# Side-chain changes in a minibinder against RsfS

The target is ribosomal silencing factor RsfS from Lachnospiraceae. Its site is a patch of aromatic and aliphatic side chains, with several charged neighbours, spread over strands, loops and helices.

Target sequence: MEEARLMIETAYKALTDKKASEVTVIDIHDVSTIADYFIITNGENSPHVHALVENVQEQMYKAGFACKSVEGFRSANWVLLDYGDIVVNVFSKEDRRFYDLERIWRDGKVISDLSEL

Starting 66-residue minibinder: RLILRVLIELAFRAKGSYEYLIKLKDLFDPVVEDMFESGEISEEDIEMIDYLSEKFEEYIEEFENQ

Modelled complex:
């Protein structure tokens, strides 16, 4: 729990520092075995998506959190960063709307304020 | 690979439009191909991939036969 909180805070800050759009955190541990939390955001274009992903990777690495895998980096349409307890999803704007993970996992708990962790 | 679990859960939860399922399949297949090429795949992974591939094809076939 405390490690997951630090992971979320680190990733969230990395995204907001690079001007990510509407960063959403969902607690899914009661409704999925995939992870405990999804973090969902988008960039405005491919270079922005890449910048968001690279900063998350950099700040998480500096904080001591290993990335298990990265999917989709080249296309920048949906980049998935697997950190075990949390999964960071950085989409293009169009693909965020299309895949609509926020709606699909709406039975999870949206974290409105990181202090709720 | 965690992405496969995400894609399958999306497919089941979305109860999907054909377009949605096709886009998920288009993401799923290359990941599976990459796993085989990497050589780090267990028998359990193979069984899971086979099962899930059949599920995608069943969903897609249902719409194509409409």
């Amino acid at each position: 729990m405390e490690e997951a909180r630090l992971m979320i805070e680190t990733a969230y800050k990395a995204l907001t520092d690079k001007k990510a759009s509407e960063v959403t955190v969902i607690d899914i541990h009661d409704v999925s075995t995939i992870a405990d939390y999804f973090i969902i955001t988008n960039g405005e274009n491919s270079p922005h998506v890449h910048a968001l992903v690279e900063n998350v990777q950099e700040q998480m690495y500096k904080a001591g959190f290993a990335c298990k895998s990265v999917e989709g980096f080249r296309s920048a349409n949906w980049v998935l960063l697997d950190y075990g307890d949390i999964v960071v999803n950085v989409f293009s704007k169009e693909d965020r709307r299309f895949y609509d993970l926020e709606r699909i996992w709406r039975d999870g708990k949206v974290i409105s304020d990181l202090s709720e962790l | 690979r965690l992405i496969l679990r995400v894609l399958i859960e999306l497919a089941f939860r979305a109860k999907g439009s054909y377009e949605y399922l096709i886009k998920l399949k288009d993401l799923f297949d290359p990941v599976v191909e990459d796993m085989f090429e990497s050589g780090e795949i267990s028998e359990e992974d193979i069984e899971m991939i086979d099962y899930l591939s059949e599920k995608f094809e069943e969903y897609i076939e249902e719409f194509e036969n409409q």

All structures and outcomes here are computed rather than measured, so real binding may differ. Each variant is made from the best design so far, called the template, and compared with it.

## p.Leu7Ala and p.Leu10Glu

In the binder's first helix, both leucines touch target Trp78, and Leu10 also meets Leu101, Ile104 and Trp105. After p.Leu7Ala and p.Leu10Glu, predicted affinity is far lower, with no reliable pose. Burying a carboxylate is a plausible cause, though the changes cannot be separated.

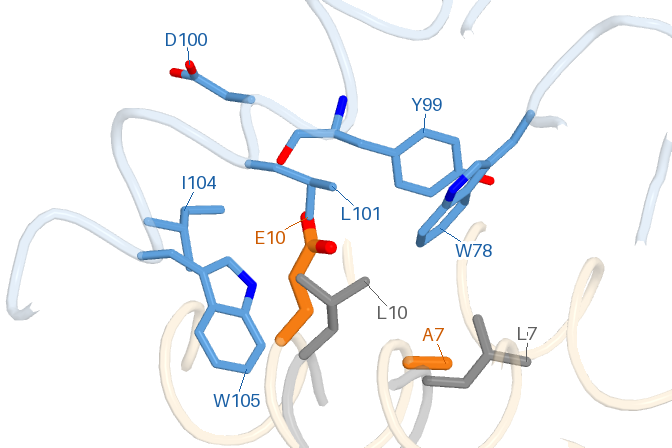
Changes p.Leu7Ala and p.Leu10Glu, with old side chains gray, new ones orange, and target residues including Trp78, Leu101 and Trp105 blue. These views use one predicted model apiece and draw its polar contacts as dashes; the description keeps to bonds found in a majority of the models.

## p.Leu2Glu

Binder Leu2, early in the first helix, rests against target Ile34, Asp82 and Val87. As a variant of the template, p.Leu2Glu is a weaker predicted binder. The glutamate loses Val87 and sits near Asp82, so the like charges probably repel.

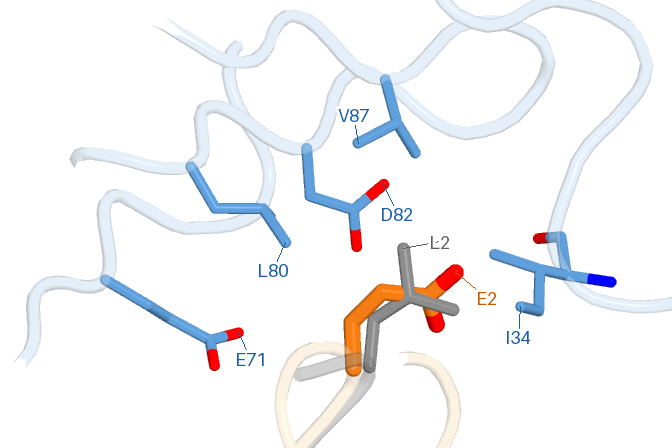
Change p.Leu2Glu beside target Ile34, Asp82 and Val87.

## p.Glu9Leu and p.Glu19Trp

Binder Glu9, in the first helix, hydrogen-bonds to target Ser32 and Trp105, while Glu19, in the second, touches target Phe98. If p.Glu9Leu and p.Glu19Trp were made, binding would probably be severely compromised. No dependable complex emerges. Leucine cannot make those hydrogen bonds, but the bulky tryptophan may also contribute.

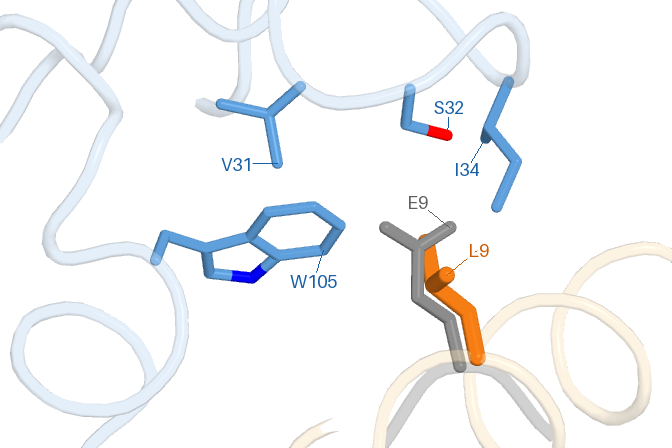
Change p.Glu9Leu with target Ser32, Ile34 and Trp105.

## p.Ile3Tyr

Binder Ile3 lies on target strand residues Glu71 and Leu80. For the p.Ile3Tyr variant, predicted affinity falls. The ring adds contact with target Trp78, but binder Glu9 loses its hydrogen bond to Trp105, which may outweigh the gain.

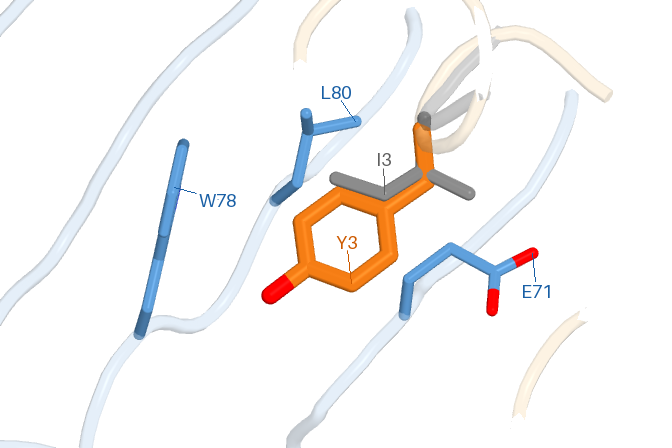
Change p.Ile3Tyr against target Glu71, Trp78 and Leu80.

## p.Leu10Lys and p.Leu24Thr

Binder Leu10 sits among the target's hydrophobic side chains, and Leu24, in the second helix, touches target Tyr99. After p.Leu10Lys and p.Leu24Thr, computed affinity is much lower and the binder's placement is uncertain. A buried charge, reduced packing or both could be responsible.

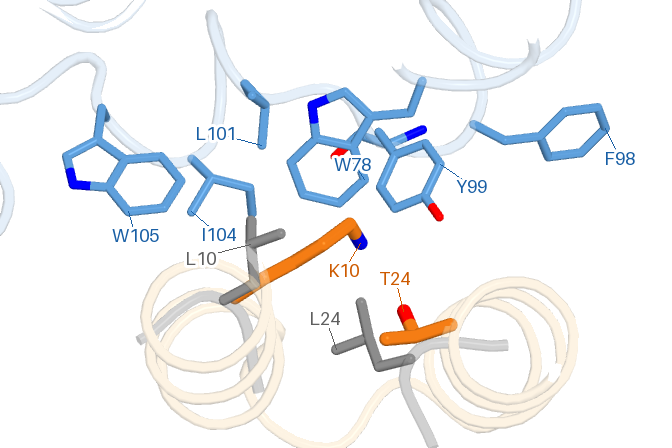
Changes p.Leu10Lys and p.Leu24Thr near target Trp78, Tyr99 and Trp105.

## p.Leu10Ala

This change trims binder Leu10, which reaches target Trp78, Leu101, Ile104 and Trp105. The variant is predicted to be about as effective a binder as the template, and is not kept. Alanine retains only Ile104, while binder Val6 picks up Trp105. The leucine's bulk seems dispensable in this template.

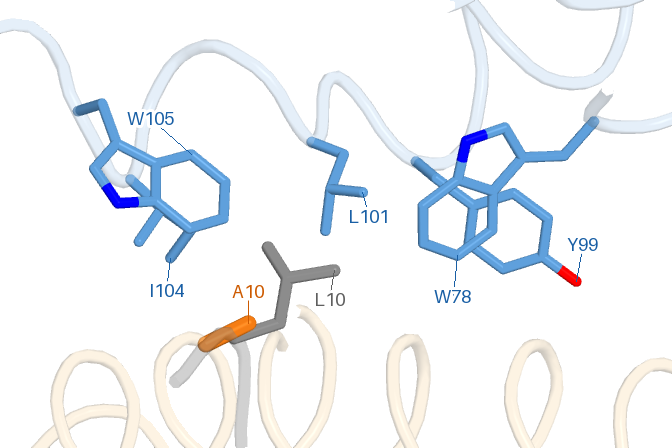
Change p.Leu10Ala among target Trp78, Leu101, Ile104 and Trp105.

## p.Leu7Arg and p.Glu9Asp

Binder Leu7 leans on target Trp78, and Glu9 bonds to target Ser32 and Trp105. With p.Leu7Arg and p.Glu9Asp, binding would probably be badly compromised. There is no trustworthy pose to inspect. Aspartate may be too short for those bonds, and arginine may fit poorly where leucine sat.

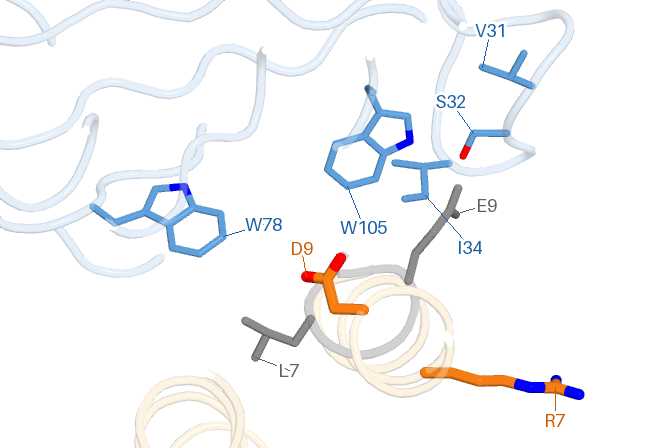
Changes p.Leu7Arg and p.Glu9Asp, laid onto the template's pose, with target Ser32, Trp78 and Trp105.

## p.Arg1Ser and p.Ile3Arg

Binder Arg1, in the N-terminal loop, forms a salt bridge with target Glu71, and Ile3 touches target Glu71 and Leu80. For p.Arg1Ser with p.Ile3Arg, predicted affinity stays roughly level, and the template stands. Arg3 takes over the salt bridge and bonds to the target's Trp78 backbone. Hydrogen bonds lost by binder Glu9 and Arg13 may offset this.

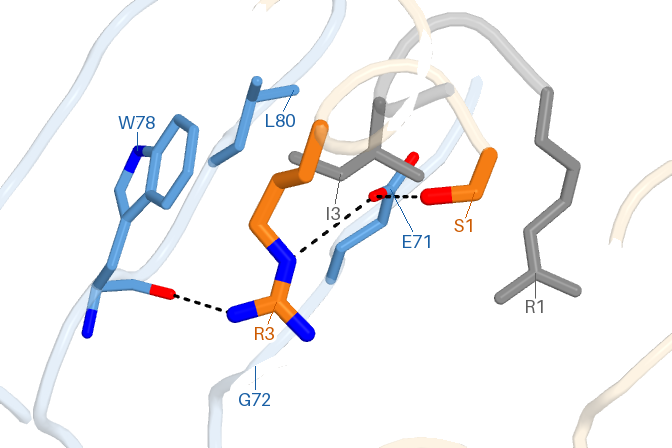
Changes p.Arg1Ser and p.Ile3Arg beside target Glu71, Trp78 and Leu80.

## p.Leu27His

Binder Leu27, in the second helix, contacts target Trp78 and Tyr99. After p.Leu27His, expected affinity is about the same, and leucine stays. Histidine touches target Phe98 instead, and new backbone hydrogen bonds from binder Leu2 and Ile3 to target Glu71 perhaps compensate.

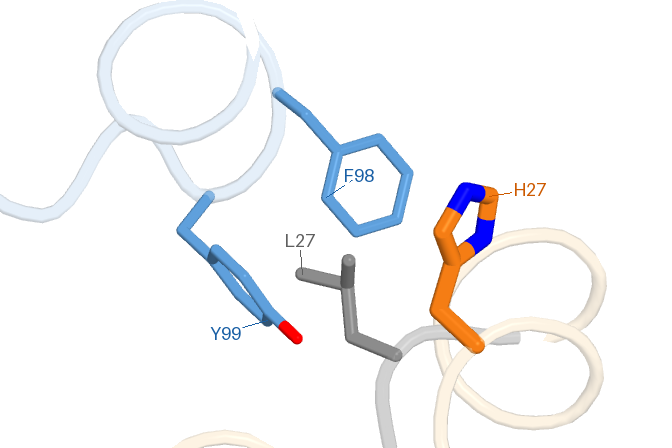
Change p.Leu27His near target Phe98 and Tyr99, with the old binder laid onto the new pose.

## p.Arg5Ser and p.Val6Phe

In the binder's first helix, Arg5 only grazes target Thr33 and Ile34, while Val6 contacts target Ile34 and Trp78. The variant with p.Arg5Ser and p.Val6Phe is a far stronger predicted binder and becomes the template. Ser5 hardly engages the target. Phe6 keeps valine's partners and adds target Phe38, Leu80, Leu101 and Trp105. The ring seems to fill a hydrophobic pocket that valine leaves partly empty, although this pair alone cannot assign the credit.

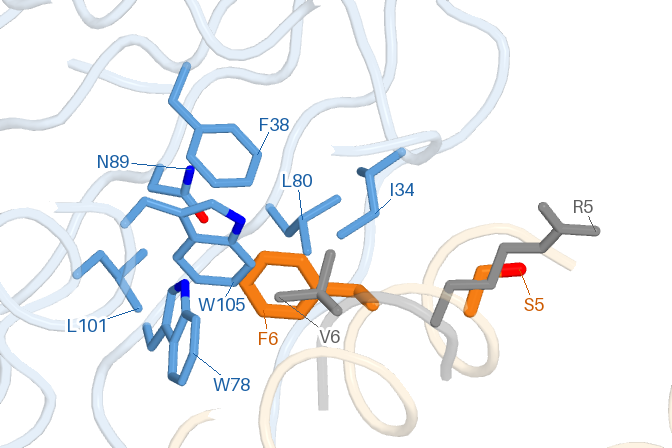
Changes p.Arg5Ser and p.Val6Phe with target Ile34, Phe38, Trp78, Leu80, Leu101 and Trp105.

## p.Leu2His and p.Arg13Trp

Binder Leu2 touches target Ile34, Asp82 and Val87. Further along that helix, Arg13 bonds to the backbone of target Val31 and Ile104 and pairs with Asp107. If p.Leu2His and p.Arg13Trp were made, binding would probably suffer greatly. No convincing pose remains. Tryptophan lacks arginine's charge and spread of hydrogen-bond donors, though histidine may share the blame.

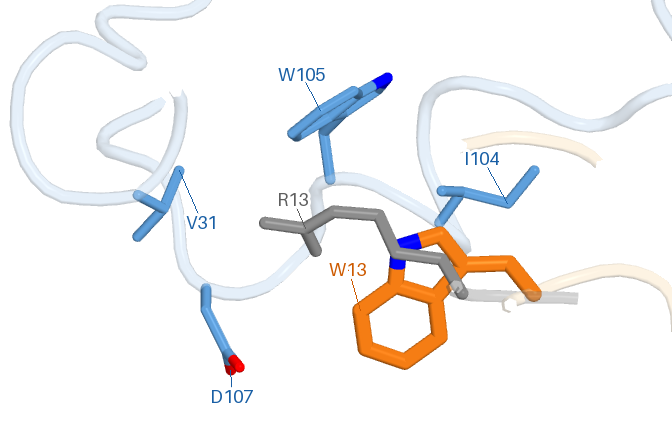
Change p.Arg13Trp near target Val31, Ile104 and Asp107.

## p.Arg1Ser

Binder Arg1 still pairs with target Glu71. For p.Arg1Ser alone, predicted affinity rises, and this variant becomes the template. Serine makes no lasting target contact, so the contacts do not explain the gain. A salt bridge at a flexible terminus may simply be worth little.

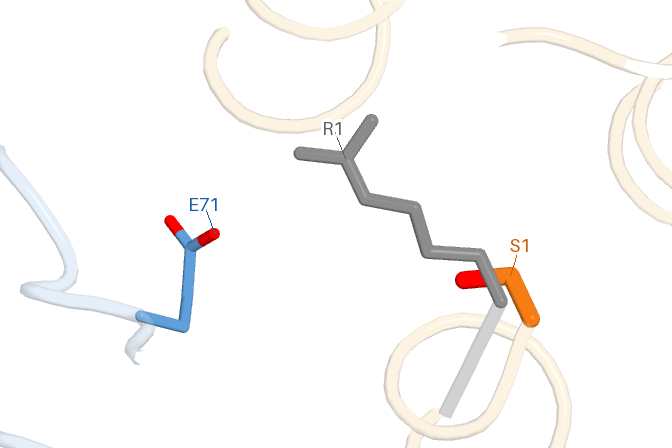
Change p.Arg1Ser beside target Glu71.

## p.Tyr20Asp

Binder Tyr20, in the second helix, lies against target Phe98, Tyr99 and Ile104 and bonds to the Tyr99 backbone. After p.Tyr20Asp, modelled affinity is far lower. The binder shifts, with aspartate keeping Ile104 and pairing with target Arg103. That salt bridge apparently cannot replace tyrosine's packing and hydrogen bond.

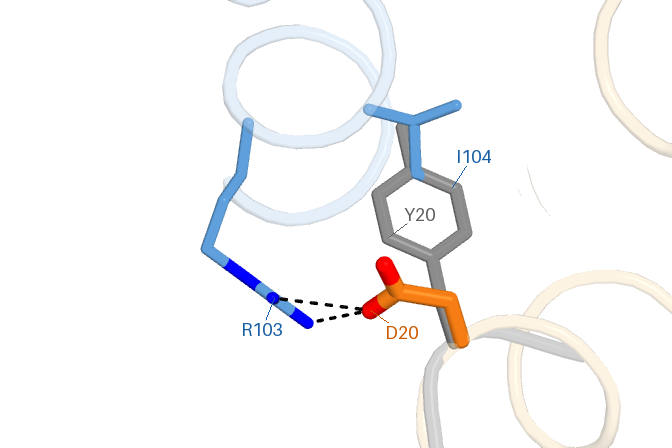
Change p.Tyr20Asp near target Arg103 and Ile104, with the old binder laid onto the new pose.

## p.Glu9Asn

Binder Glu9 touches target Ile34 while bonding to Ser32 and Trp105. As a variant of the template, p.Glu9Asn is a much weaker predicted binder, without a well-defined pose. Polarity alone seems insufficient here, and glutamate's reach, charge or both probably matter.

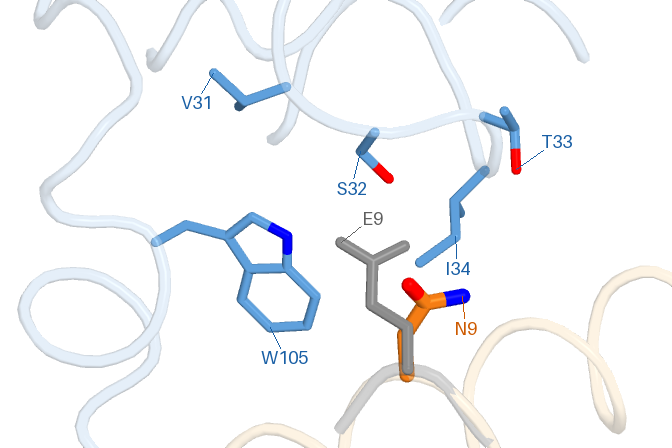
Change p.Glu9Asn, laid onto the template's pose, with target Ser32, Ile34 and Trp105.

## p.Leu10Ile

Binder Leu10 now contacts target Leu101, Ile104 and Trp105. If p.Leu10Ile were made, binding would probably be heavily compromised. Isoleucine trades Ile104 for target Trp78, and binder Leu2 and Ile3 lose some of their packing partners. Since alanine is tolerated in the starting design, the trouble may be a beta-branched shape next to binder Phe6.

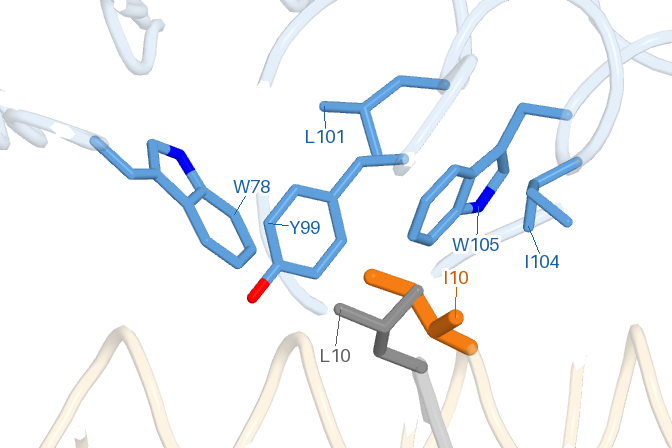
Change p.Leu10Ile among target Trp78, Leu101, Ile104 and Trp105.

## p.Phe6Val

Binder Phe6 touches target Ile34, Phe38, Trp78, Leu80, Leu101 and Trp105. For the p.Phe6Val variant, predicted affinity falls steeply. Valine reaches only Ile34 and Trp78. Because binder Ser5 remains, this reversal isolates the ring and points to pocket filling as the source of the earlier gain.

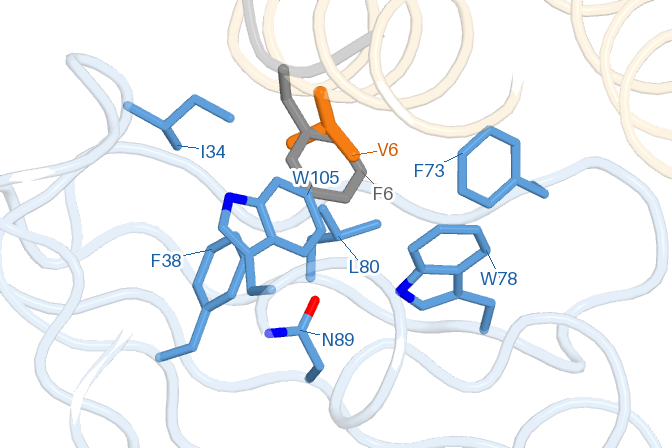
Change p.Phe6Val with target Ile34, Phe38, Trp78, Leu80 and Trp105.

## p.Arg13Lys

Binder Arg13 links target Asp107 with the backbone of Val31 and Ile104. After p.Arg13Lys, computed affinity is much lower. The pose moves, and lysine keeps the Val31 bond and contact with target Trp105 but loses Ile104 and Asp107. The site seems to need the branched guanidinium group as well as its charge.

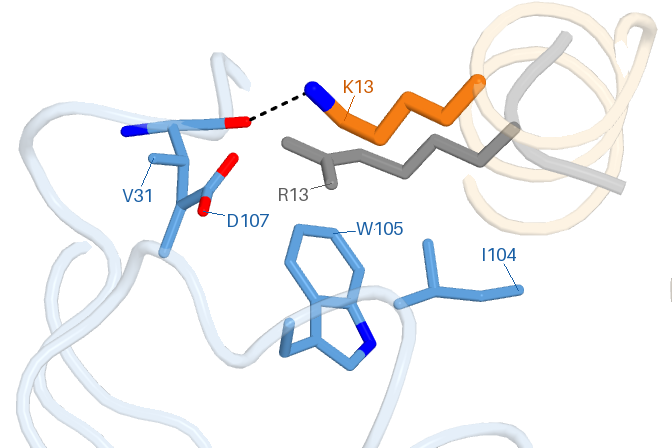
Change p.Arg13Lys near target Val31, Ile104, Trp105 and Asp107.

## p.Leu27His on the current template

Binder Leu27 now meets target Phe73, Ser75, Trp78 and Tyr99. Here p.Leu27His gives a far weaker predicted binder. Histidine keeps only Trp78, binder Ile3 and Val31 leave target Phe73, and binder Glu33 loses its salt bridge to target Arg74. The same change is roughly neutral in the starting design, perhaps because leucine has less packing to lose there.

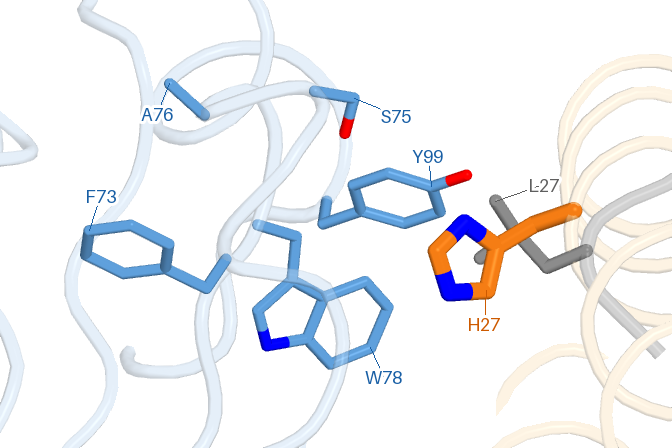
Change p.Leu27His beside target Phe73, Ser75, Trp78 and Tyr99.

## p.Leu10Phe

Binder Leu10 sits a helical turn from Phe6, against target Leu101, Ile104 and Trp105. With p.Leu10Phe, binding would probably be greatly weakened. The new ring adds target Phe38 and Trp78, but the binder moves, Phe6 loses Trp78, and binder Glu9 loses its bond to Trp105. The two binder rings likely compete for one pocket.

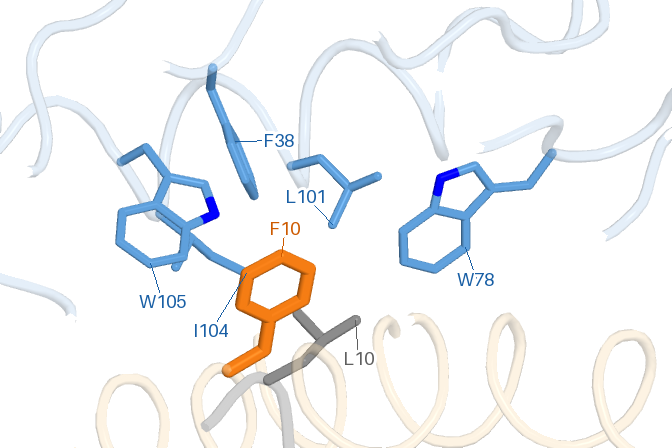
Change p.Leu10Phe among target Phe38, Trp78, Leu101 and Trp105.

## The final design and what RsfS wants

The best design carries p.Arg1Ser, p.Arg5Ser and p.Val6Phe. It has a confidently modelled interface and is predicted to bind far better than the start.

Final sequence: SLILSFLIELAFRAKGSYEYLIKLKDLFDPVVEDMFESGEISEEDIEMIDYLSEKFEEYIEEFENQ

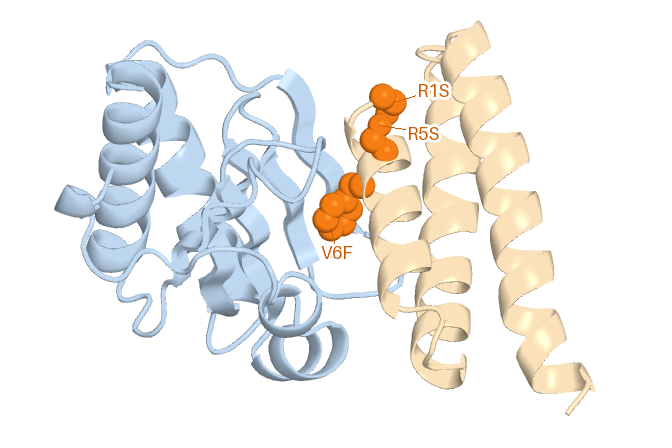
The final complex, with the target pale blue, the binder pale orange and side chains that differ from the start as orange spheres.

The predictions favor a first helix that puts phenylalanine at binder position 6, filling the pocket around target Phe38, Trp78 and Trp105. Beside it they favor long polar side chains: binder Glu9 for target Ser32 and Trp105, and binder Arg13 for target Asp107 and nearby backbone. Leucine suits position 10, and binder Leu2 and Ile3 supply aliphatic packing on the strands. From the second helix, Tyr20 and Leu27 cover the target's aromatic residues around Tyr99 and Phe73. Position 1 needs no salt bridge.

They disfavor an acid at binder position 2 or 20, tyrosine at 3 and, in the final design, isoleucine or phenylalanine at 10 and histidine at 27. Even mild-looking substitutions, such as asparagine at 9 or lysine at 13, carry a large predicted cost.